The target is the flagellar protein FliT from Simiduia.

Target sequence: MSLVPHSQLRLVRIRKALEGALAAQEWDRLRQLDVDLMAALDQASDDPNRHPETLLSELAVIVDLYKDLVLSNELHRQTGGI

Starting nanobody, numbered sequentially like the target: QVQLVESGGGLVRPGGSLRLSCAASGSSFRPFIMGWYRQAPGKQRELVARIIGSDFANYADSVKGRFTISRDNAKNAVYLQMNSLKPEDTAVYYCNALSLLGGAEEYWGQGTQVTVSS

Modelled complex:
């Protein structure tokens, strides 16, 4: 009854991959993960069995990760060089 | 090079409506997160509304029920429908986007003025 659908579990897996890429500073992976995330979100959005409350919670975490990634990359770009 | 261009600002009476538009340059640019921020004179810039992916919207408490953010992926544009406007909504409104496609970048528009006054 309370099973999270596969479409939302895919979002969780991608979010964890983003956390890993940030921690390991694997910037090359971010482009593919962004593409994967867009597709996974479209799938979850279209899923008639979605759990809205947990979906919104997961999206809030992903937004915070995007902010962290942007700030981390901007800091590297501003402090790069010598 | 991505540029965000806002339009639709102006002067409106209290209780009126405006629709802001933000278009991104380049047909392949589709950031995962787009949104609107505003800054009134002497105040810090604050989030107004954010859209995640195609249709998951998030709003500041002060605008819930009055403002609606939406996105047109075919036109690569985001919109802010502002209803029941109050003098407190007077600010410069900025379009914002977050994307990982360019190596984790944030984009800002130049802003559009909204003034709500008698």
């Amino acid at each position: 009854m309370s099973l999270v659908p596969h479409s939302q579990l895919r979002l969780v897996r991608i979010r964890k991959a983003l956390e890993g890429a940030l921690a390991a500073q694997e910037w090359d992976r971010l482009r593919q993960l962004d593409v994967d995330l867009m597709a996974a979100l479209d799938q979850a959005s279209d899923d008639p069995n979605r759990h809205p409350e947990t979906l919104l919670s997961e999206l809030a975490v992903i937004v915070d990760l995007y902010k962290d990634l942007v700030l981390s990359n901007e800091l590297h770009r501003q402090t790069g060089g010598i | 090079q991505v540029q965000l261009v806002e339009s639709g600002g102006g002067l409106v009476r209290p209780g009126g409506s405006l629709r802001l538009s933000c278009a991104a340059s380049g047909s392949s640019f589709r950031p995962f997160i787009m949104g609107w921020y505003r800054q009134a004179p002497g105040k810090q810039r604050e989030l107004v509304a954010r859209i995640i992916g195609s249709d998951f919207a998030n709003y500041a408490d002060s605008v819930k029920g009055r403002f609606t953010i939406s996105r047109d992926n075919a036109k690569n544009a985001v919109y802010l429908q502002m209803n029941s406007l109050k003098p407190e909504d007077t600010a410069v409104y900025y379009c914002n986007a977050l994307s990982l496609l360019g190596g984790a970048e944030e984009y800002w528009g130049q802003g559009t003025q909204v003034t709500v006054s008698s």

All structures and binding effects described here are computed, not measured.

The first step makes two changes to the nanobody, p.Phe56Tyr in CDR2 and p.Leu98Gln in CDR3. Phe56 rests against the target's Leu41, Ser45, Leu55 and Leu59, and Leu98 against its Tyr66. The variant is predicted to bind much more weakly, and the starting design remains the parent sequence. No reliable binding geometry emerges. Both changes bring polar groups to largely hydrophobic contacts, where shedding water may be costly, but either could be responsible.

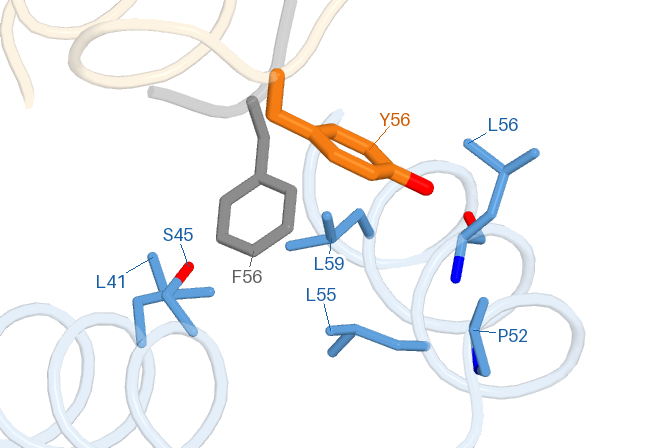
The change p.Phe56Tyr near the target's Leu41, Ser45, Leu55 and Leu59, with the old side chain in gray, the new one in orange and target residues in blue. Here and below, any dashes link polar atoms that lie close in one sampled model; only those that persist from model to model count as bonds in the text.

Next comes p.Leu100Met, at a CDR3 position that lies against FliT's Leu30, Asp34, Tyr66 and Leu69. This variant is predicted to bind more weakly and is dropped. Its placement on the target is uncertain. Methionine is hydrophobic too, but unbranched and more flexible, so it may fill this site less snugly than leucine.

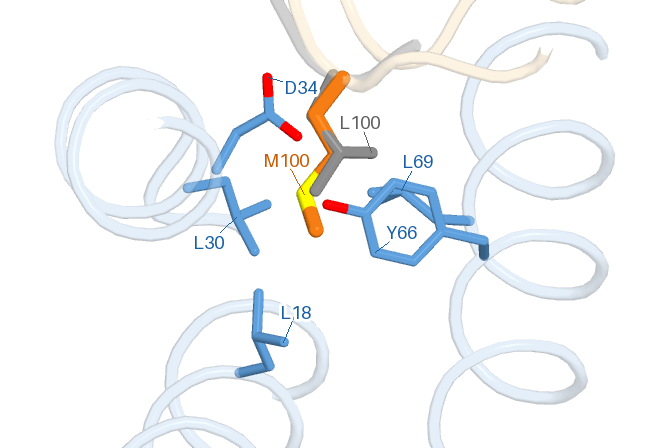
The change p.Leu100Met among the target's Leu30, Asp34, Tyr66 and Leu69.

The changes p.Leu101Phe and p.Ala104Val enlarge two CDR3 residues. Leu101 touches the target's Asp34, while Ala104 touches its Leu69 and Asn73, with a backbone hydrogen bond to the latter. Weaker binding is predicted, so neither is kept. The extra bulk may crowd the loop, though without a dependable model of the complex this is a guess.

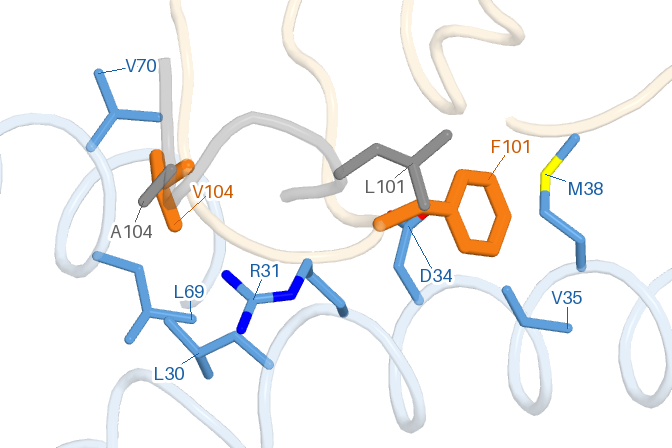
The changes p.Leu101Phe and p.Ala104Val, overlaid on the parent's pose near the target's Asp34, Leu69 and Val70.

The following step pairs p.Phe32Met with p.Phe56Val. Phe32, in CDR1, spreads across the target's Leu37, Met38, Leu41, Ile62 and Tyr66, and Phe56 covers the patch around its Leu55 and Leu59. The variant is predicted to bind about as tightly as the parent sequence, which stays. Met32 retains FliT's Leu37, Met38 and Tyr66, and Val56 reaches only its Leu59. Apparently neither ring is indispensable, although a gain at one position could be masking a loss at the other.

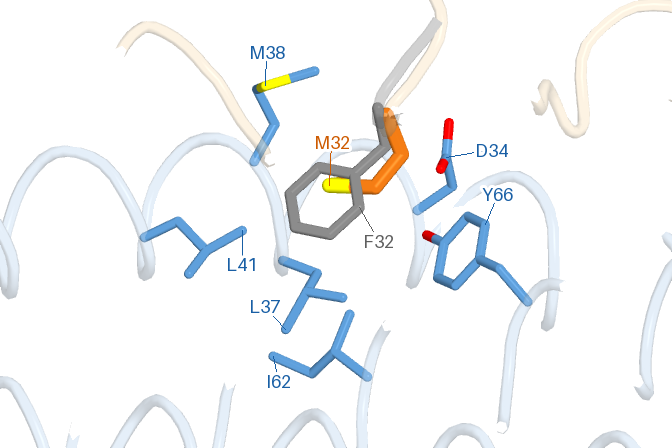
The change p.Phe32Met beside the target's Leu37, Met38, Leu41, Ile62 and Tyr66.

Now p.Phe32Val is combined with p.Leu100Met, altering the ring that spans FliT's Leu37, Met38, Leu41, Ile62 and Tyr66 and the leucine beside its Leu30, Asp34, Tyr66 and Leu69. The pair is predicted to bind much more tightly and is carried into a new parent sequence. Val32 keeps the target's Leu37, Met38 and Tyr66, while Met100 gives up only Leu30. The binder's Phe56 also picks up the target's Ala44, and its Ala104 the target's Trp27. Since Met100 alone was unfavorable, the gain points to Val32. A compact side chain here may let the neighboring loops settle closer.

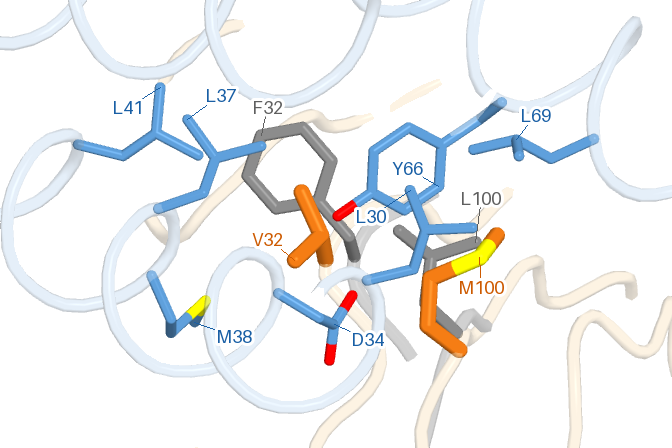
The changes p.Phe32Val and p.Leu100Met, with the target's Asp34, Leu37, Met38, Tyr66 and Leu69.

On this background, p.Ala104Asn and p.Glu106Pro are tried together. Ala104 sits against the target's Trp27, Leu69 and Asn73, and Glu106 against its Val70. The result is predicted to bind more weakly and is set aside. Asn104 keeps the backbone hydrogen bond to FliT's Asn73 but loses Trp27 and Leu69, while Pro106 still meets Val70. Despite a new hydrogen bond from the binder's Ser99 to the target's Asp34, the lost hydrophobic contact or proline's constraint on the loop may dominate.

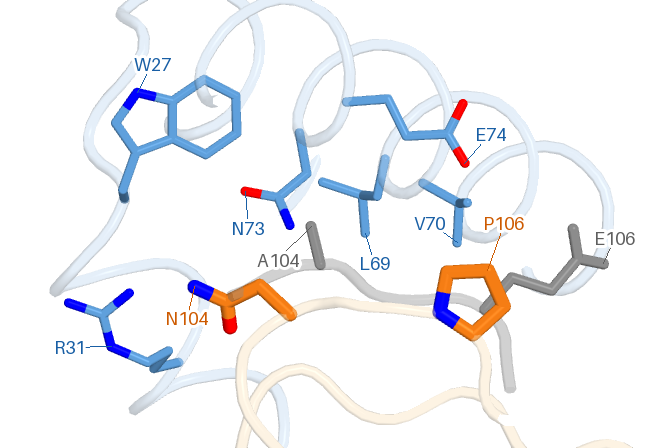
The changes p.Ala104Asn and p.Glu106Pro near the target's Trp27, Leu69, Val70 and Asn73.

With p.Gly53Ile, a branched side chain replaces a CDR2 glycine that only grazes FliT's Met38 and Leu41. The variant is predicted to bind far more weakly and is discarded. It finds no convincing position on the target. There may be no room for isoleucine, or the loop may need backbone angles that glycine adopts most easily.

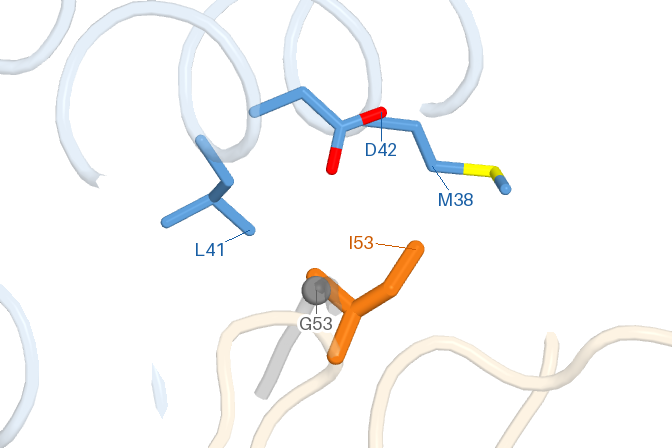
The change p.Gly53Ile beside the target's Met38, Leu41 and Asp42.

Another step joins p.Val32Met to p.Glu106Trp. Val32 contacts the target's Leu37, Met38 and Tyr66, and Glu106 its Val70. Much weaker binding is predicted, leaving the parent sequence as it is. The complex is too uncertain to read contacts from. Methionine may undo the benefit of a compact residue at position 32, but the bulky tryptophan could also be the cause.

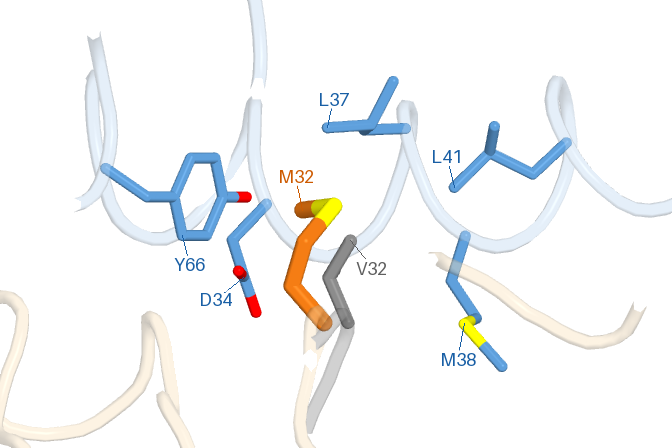
The change p.Val32Met, overlaid on the parent's pose near the target's Leu37, Met38 and Tyr66.

The same valine, still against FliT's Leu37, Met38 and Tyr66, is replaced in p.Val32His, together with p.Glu105Val, where the glutamate forms a salt bridge with FliT's Arg77. This variant is predicted to bind much more weakly and is not retained. His32 hydrogen-bonds to the target's Asp34 and touches Met38 and Leu41, but leaves Leu37 and Tyr66. Val105 trades the salt bridge for contact with the target's Leu69, Val70 and Asn73. The new interactions probably fail to repay the lost packing, the lost charge pair or both.

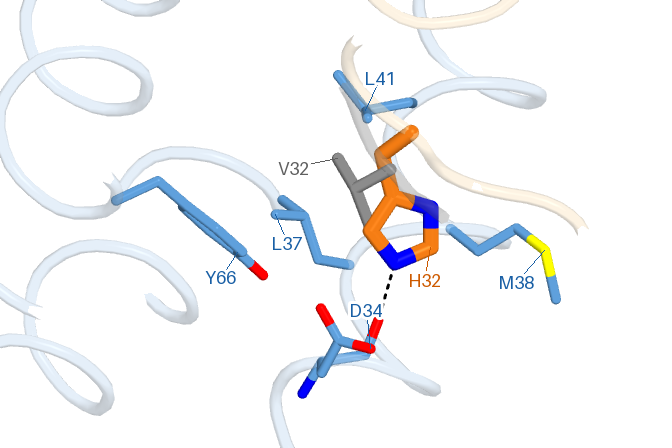
The change p.Val32His among the target's Asp34, Leu37, Met38, Leu41 and Tyr66.

The next changes are p.Arg30Asn and p.Met100Ile. Arg30, in CDR1, has no consistent partner in the parent sequence, while Met100 touches the target's Asp34, Tyr66 and Leu69. The variant is predicted to bind more tightly, and both changes go forward. Ile100 keeps those contacts and adds FliT's Trp27, Leu30 and Arg31, whereas Asn30 merely brushes its Met38. A better fit by the stiffer, branched isoleucine is a plausible explanation, though the two effects are not separated.

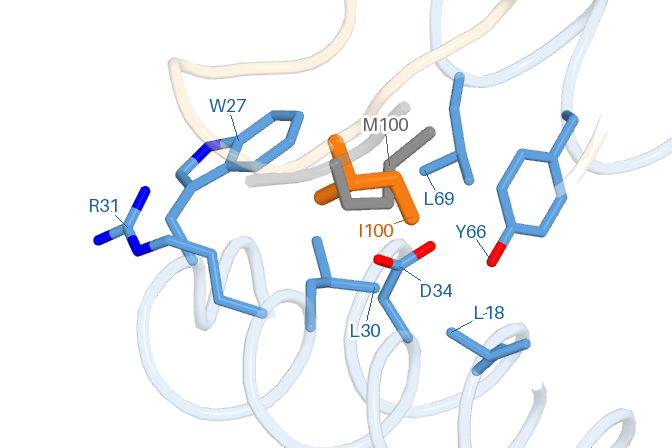
The change p.Met100Ile, surrounded by the target's Trp27, Leu30, Arg31, Asp34, Tyr66 and Leu69.

Two charged residues are altered by p.Arg50Phe and p.Glu106Asp. Arg50, in CDR2, leans on the target's Val63 close to its similarly charged Lys67, and Glu106 now hardly reaches its Val70. The pair is predicted to bind far more weakly, so the parent sequence stands. Phe50 touches FliT's Val63 and Lys67, and Asp106 hydrogen-bonds to its Asn73 but approaches its Glu74. The binder's Ala104 loses the target's Leu69 and Val70. Any relief of repulsion at position 50 may be outweighed by new repulsion and looser packing in CDR3.

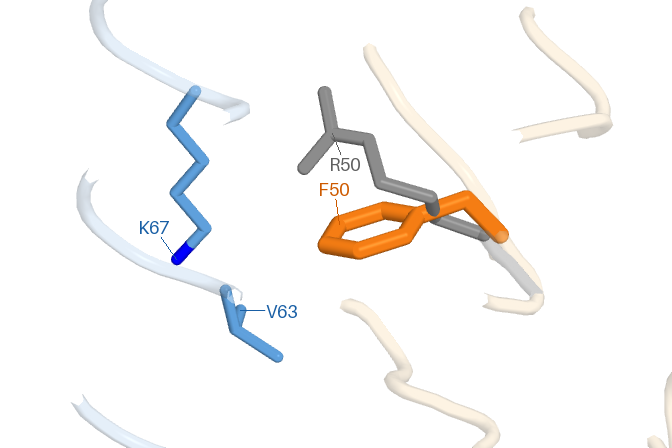
The change p.Arg50Phe by the target's Val63 and Lys67, with the old binder overlaid on the new pose.

In p.Gly103Tyr and p.Ala104Tyr, two small CDR3 residues become aromatic. Gly103 skims the target's Arg31 and Asn73, and Ala104 nestles against its Trp27, Leu69, Val70 and Asn73. The prediction is much weaker binding, and both changes are dropped. Tyr103 makes little contact. Tyr104 hydrogen-bonds to the backbone of FliT's Trp27 and reaches Leu30 and Arg31, but abandons Leu69 and Val70, while the binder's Ile100 loses the target's Leu30. The rings may displace packing that already fits well.

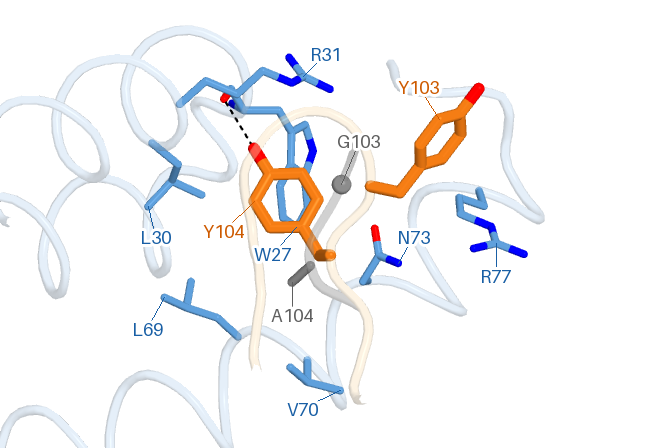
The changes p.Gly103Tyr and p.Ala104Tyr near the target's Trp27, Leu30, Arg31, Leu69, Asn73 and Arg77.

The single change p.Pro31Gly concerns a CDR1 residue with only glancing contact to the target's Met38. It is predicted to bind much more weakly and is not adopted. Gly31 touches the target just as lightly, but its neighbor Val32 loses FliT's Met38. Direct contacts explain little here. Proline restricts the backbone and glycine frees it, so the proline may hold CDR1 in shape.

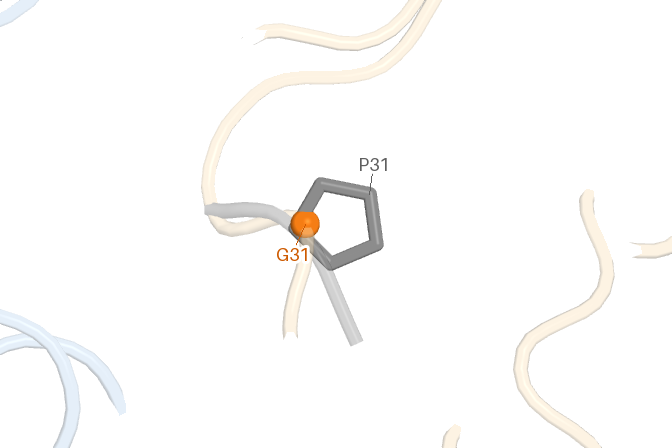
The change p.Pro31Gly, with no target residue close enough to be drawn.

The change p.Glu105Asp shortens an acidic side chain that, in the current parent sequence, only grazes FliT's Val70 and Asn73. Predicted binding is essentially unchanged, and the glutamate stays. Asp105 touches the target's Val70 and forms a salt bridge with Arg77, but also nears Glu74. The binder's Leu98 and Ala104 lose some packing, so gains and losses may cancel.

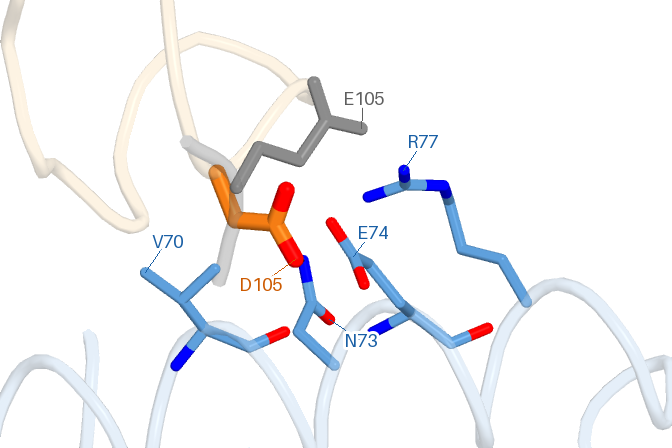
The change p.Glu105Asp among the target's Val70, Asn73, Glu74 and Arg77.

Next, p.Phe56Met accompanies p.Ile100Thr. Phe56 covers the target's Leu41, Ala44, Ser45, Leu55 and Leu59, and Ile100 its Trp27, Leu30, Arg31, Asp34, Tyr66 and Leu69. This combination is predicted to bind far more weakly and goes no further. Met56 preserves most of the ring's contacts. Thr100 hydrogen-bonds to FliT's Asp34 and the backbone of Leu30, but packs only against Asp34 and Tyr66. A smaller, polar residue in this largely hydrophobic site is the likelier cause, though Met56 may contribute.

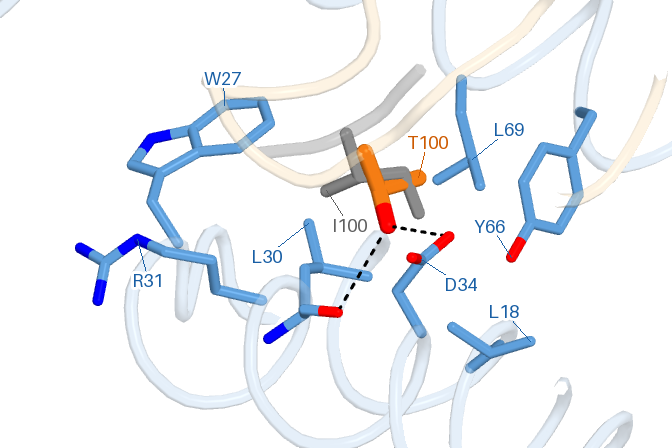
The change p.Ile100Thr beside the target's Trp27, Leu30, Arg31, Asp34, Tyr66 and Leu69.

In CDR2, p.Ser54Asn replaces a serine that scarcely reaches the target's Asp42. The variant is predicted to bind more tightly and becomes the parent sequence. Asn54 forms a hydrogen bond to that aspartate, probably because its longer side chain brings an amide donor within range. The gain comes even though the binder's Asp55 now sits near the same negative charge and its Val32 loses the target's Met38.

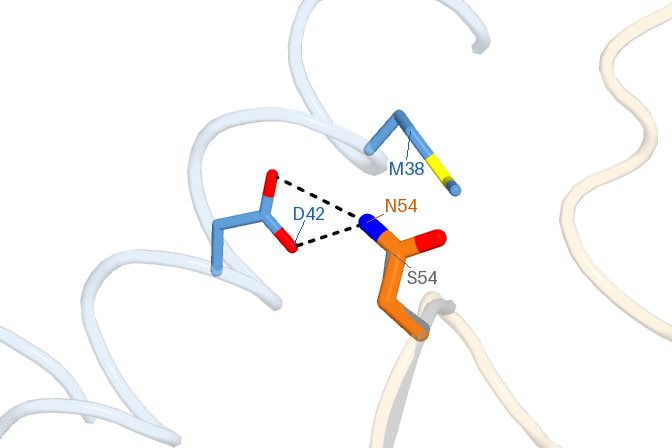
The change p.Ser54Asn next to the target's Met38 and Asp42.

The following step combines p.Pro31Gly with p.Ile100Met. Pro31 lightly touches FliT's Met38, and Ile100 lies against its Leu30, Arg31, Asp34, Tyr66 and Leu69. The variant is predicted to bind much more weakly, and neither change is kept. Gly31 has no lasting contact, and Met100 loses the target's Leu30 and Arg31. Each residue has been unfavorable alone on an earlier background, so both a looser CDR1 and poorer packing may matter.

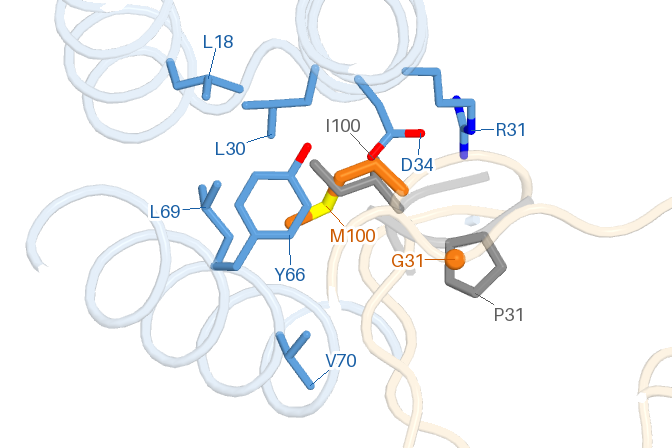
The changes p.Pro31Gly and p.Ile100Met, with target residues including Leu30, Arg31, Asp34, Tyr66 and Leu69.

Two starting residues return with p.Asn30Arg and p.Ile100Leu. Asn30 brushes the target's Met38, while Ile100 occupies the site between its Leu30, Arg31, Asp34, Tyr66 and Leu69. The variant is predicted to bind about as well as the parent sequence, which is retained. Arg30 is equally peripheral. Leu100 loses FliT's Arg31 but keeps the rest and gains a backbone hydrogen bond to Asp34. Either branched hydrophobic residue appears to serve, which suggests that the earlier gain with isoleucine came from replacing methionine.

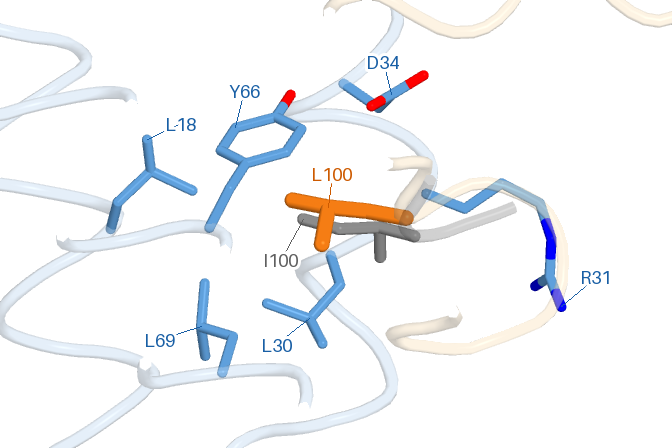
The change p.Ile100Leu among the target's Leu30, Arg31, Asp34, Tyr66 and Leu69.

The change p.Pro31Gly is then tried alone on the Asn54 background, where the proline still only skims the target's Met38. Much weaker binding is predicted, and the proline stays. Gly31 makes no persistent contact with FliT. So large an effect from so slight a contact again suggests a role in shaping the loop.

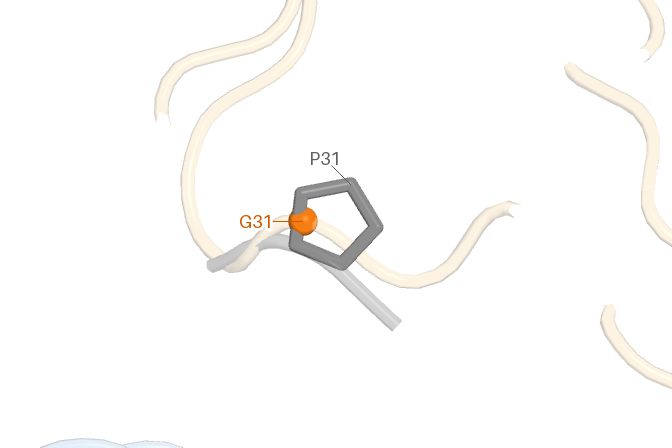
The change p.Pro31Gly in the Asn54 background, with no target residue near enough to be shown.

The best design overall carries p.Arg30Asn, p.Phe32Val, p.Ser54Asn and p.Leu100Ile. It is predicted to bind much more tightly than the starting nanobody, with a confidently modelled interface.

Final sequence: QVQLVESGGGLVRPGGSLRLSCAASGSSFNPVIMGWYRQAPGKQRELVARIIGNDFANYADSVKGRFTISRDNAKNAVYLQMNSLKPEDTAVYYCNALSILGGAEEYWGQGTQVTVSS

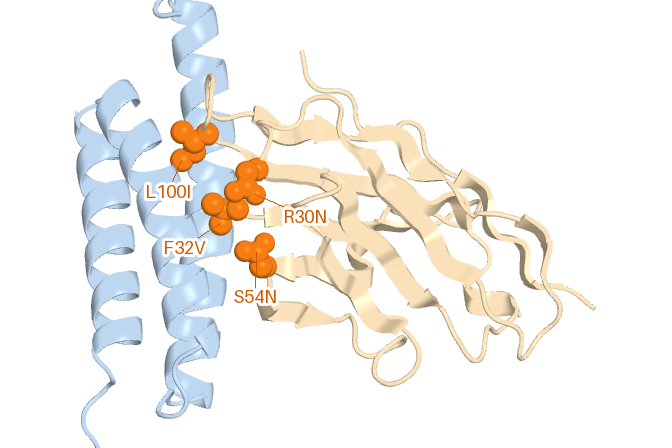
The whole final complex, with FliT in pale blue, the nanobody in pale orange and the side chains that differ from the start as orange spheres.

The predictions favor a binder that covers FliT's hydrophobic helical surface with well-fitted nonpolar side chains. Binder position 32 does best with a compact valine against the target's Leu37 and Tyr66. Position 100 prefers isoleucine or leucine, reaching the target's Leu30, Tyr66 and Leu69. Phe56 covers the target's patch from Leu41 to Leu59, although the ring is not shown to be essential, and a small Ala104 fits among the target's Trp27, Leu69, Val70 and Asn73. The binder's Ile33, Ile52 and Leu98 complete the packing, but none is tested alone.

Among polar contacts, the predictions favor asparagine at position 54, hydrogen-bonded to FliT's Asp42, and accept either acid at position 105 near its Arg77. Position 30 appears tolerant, whereas Pro31 and Gly53 are best preserved despite their slight contact with the target. The predictions argue against methionine at position 100 and, less firmly because those changes come in pairs, against bulky residues at positions 103 and 104 and against trading hydrophobic packing for hydrogen bonds at positions 32, 100 and 104.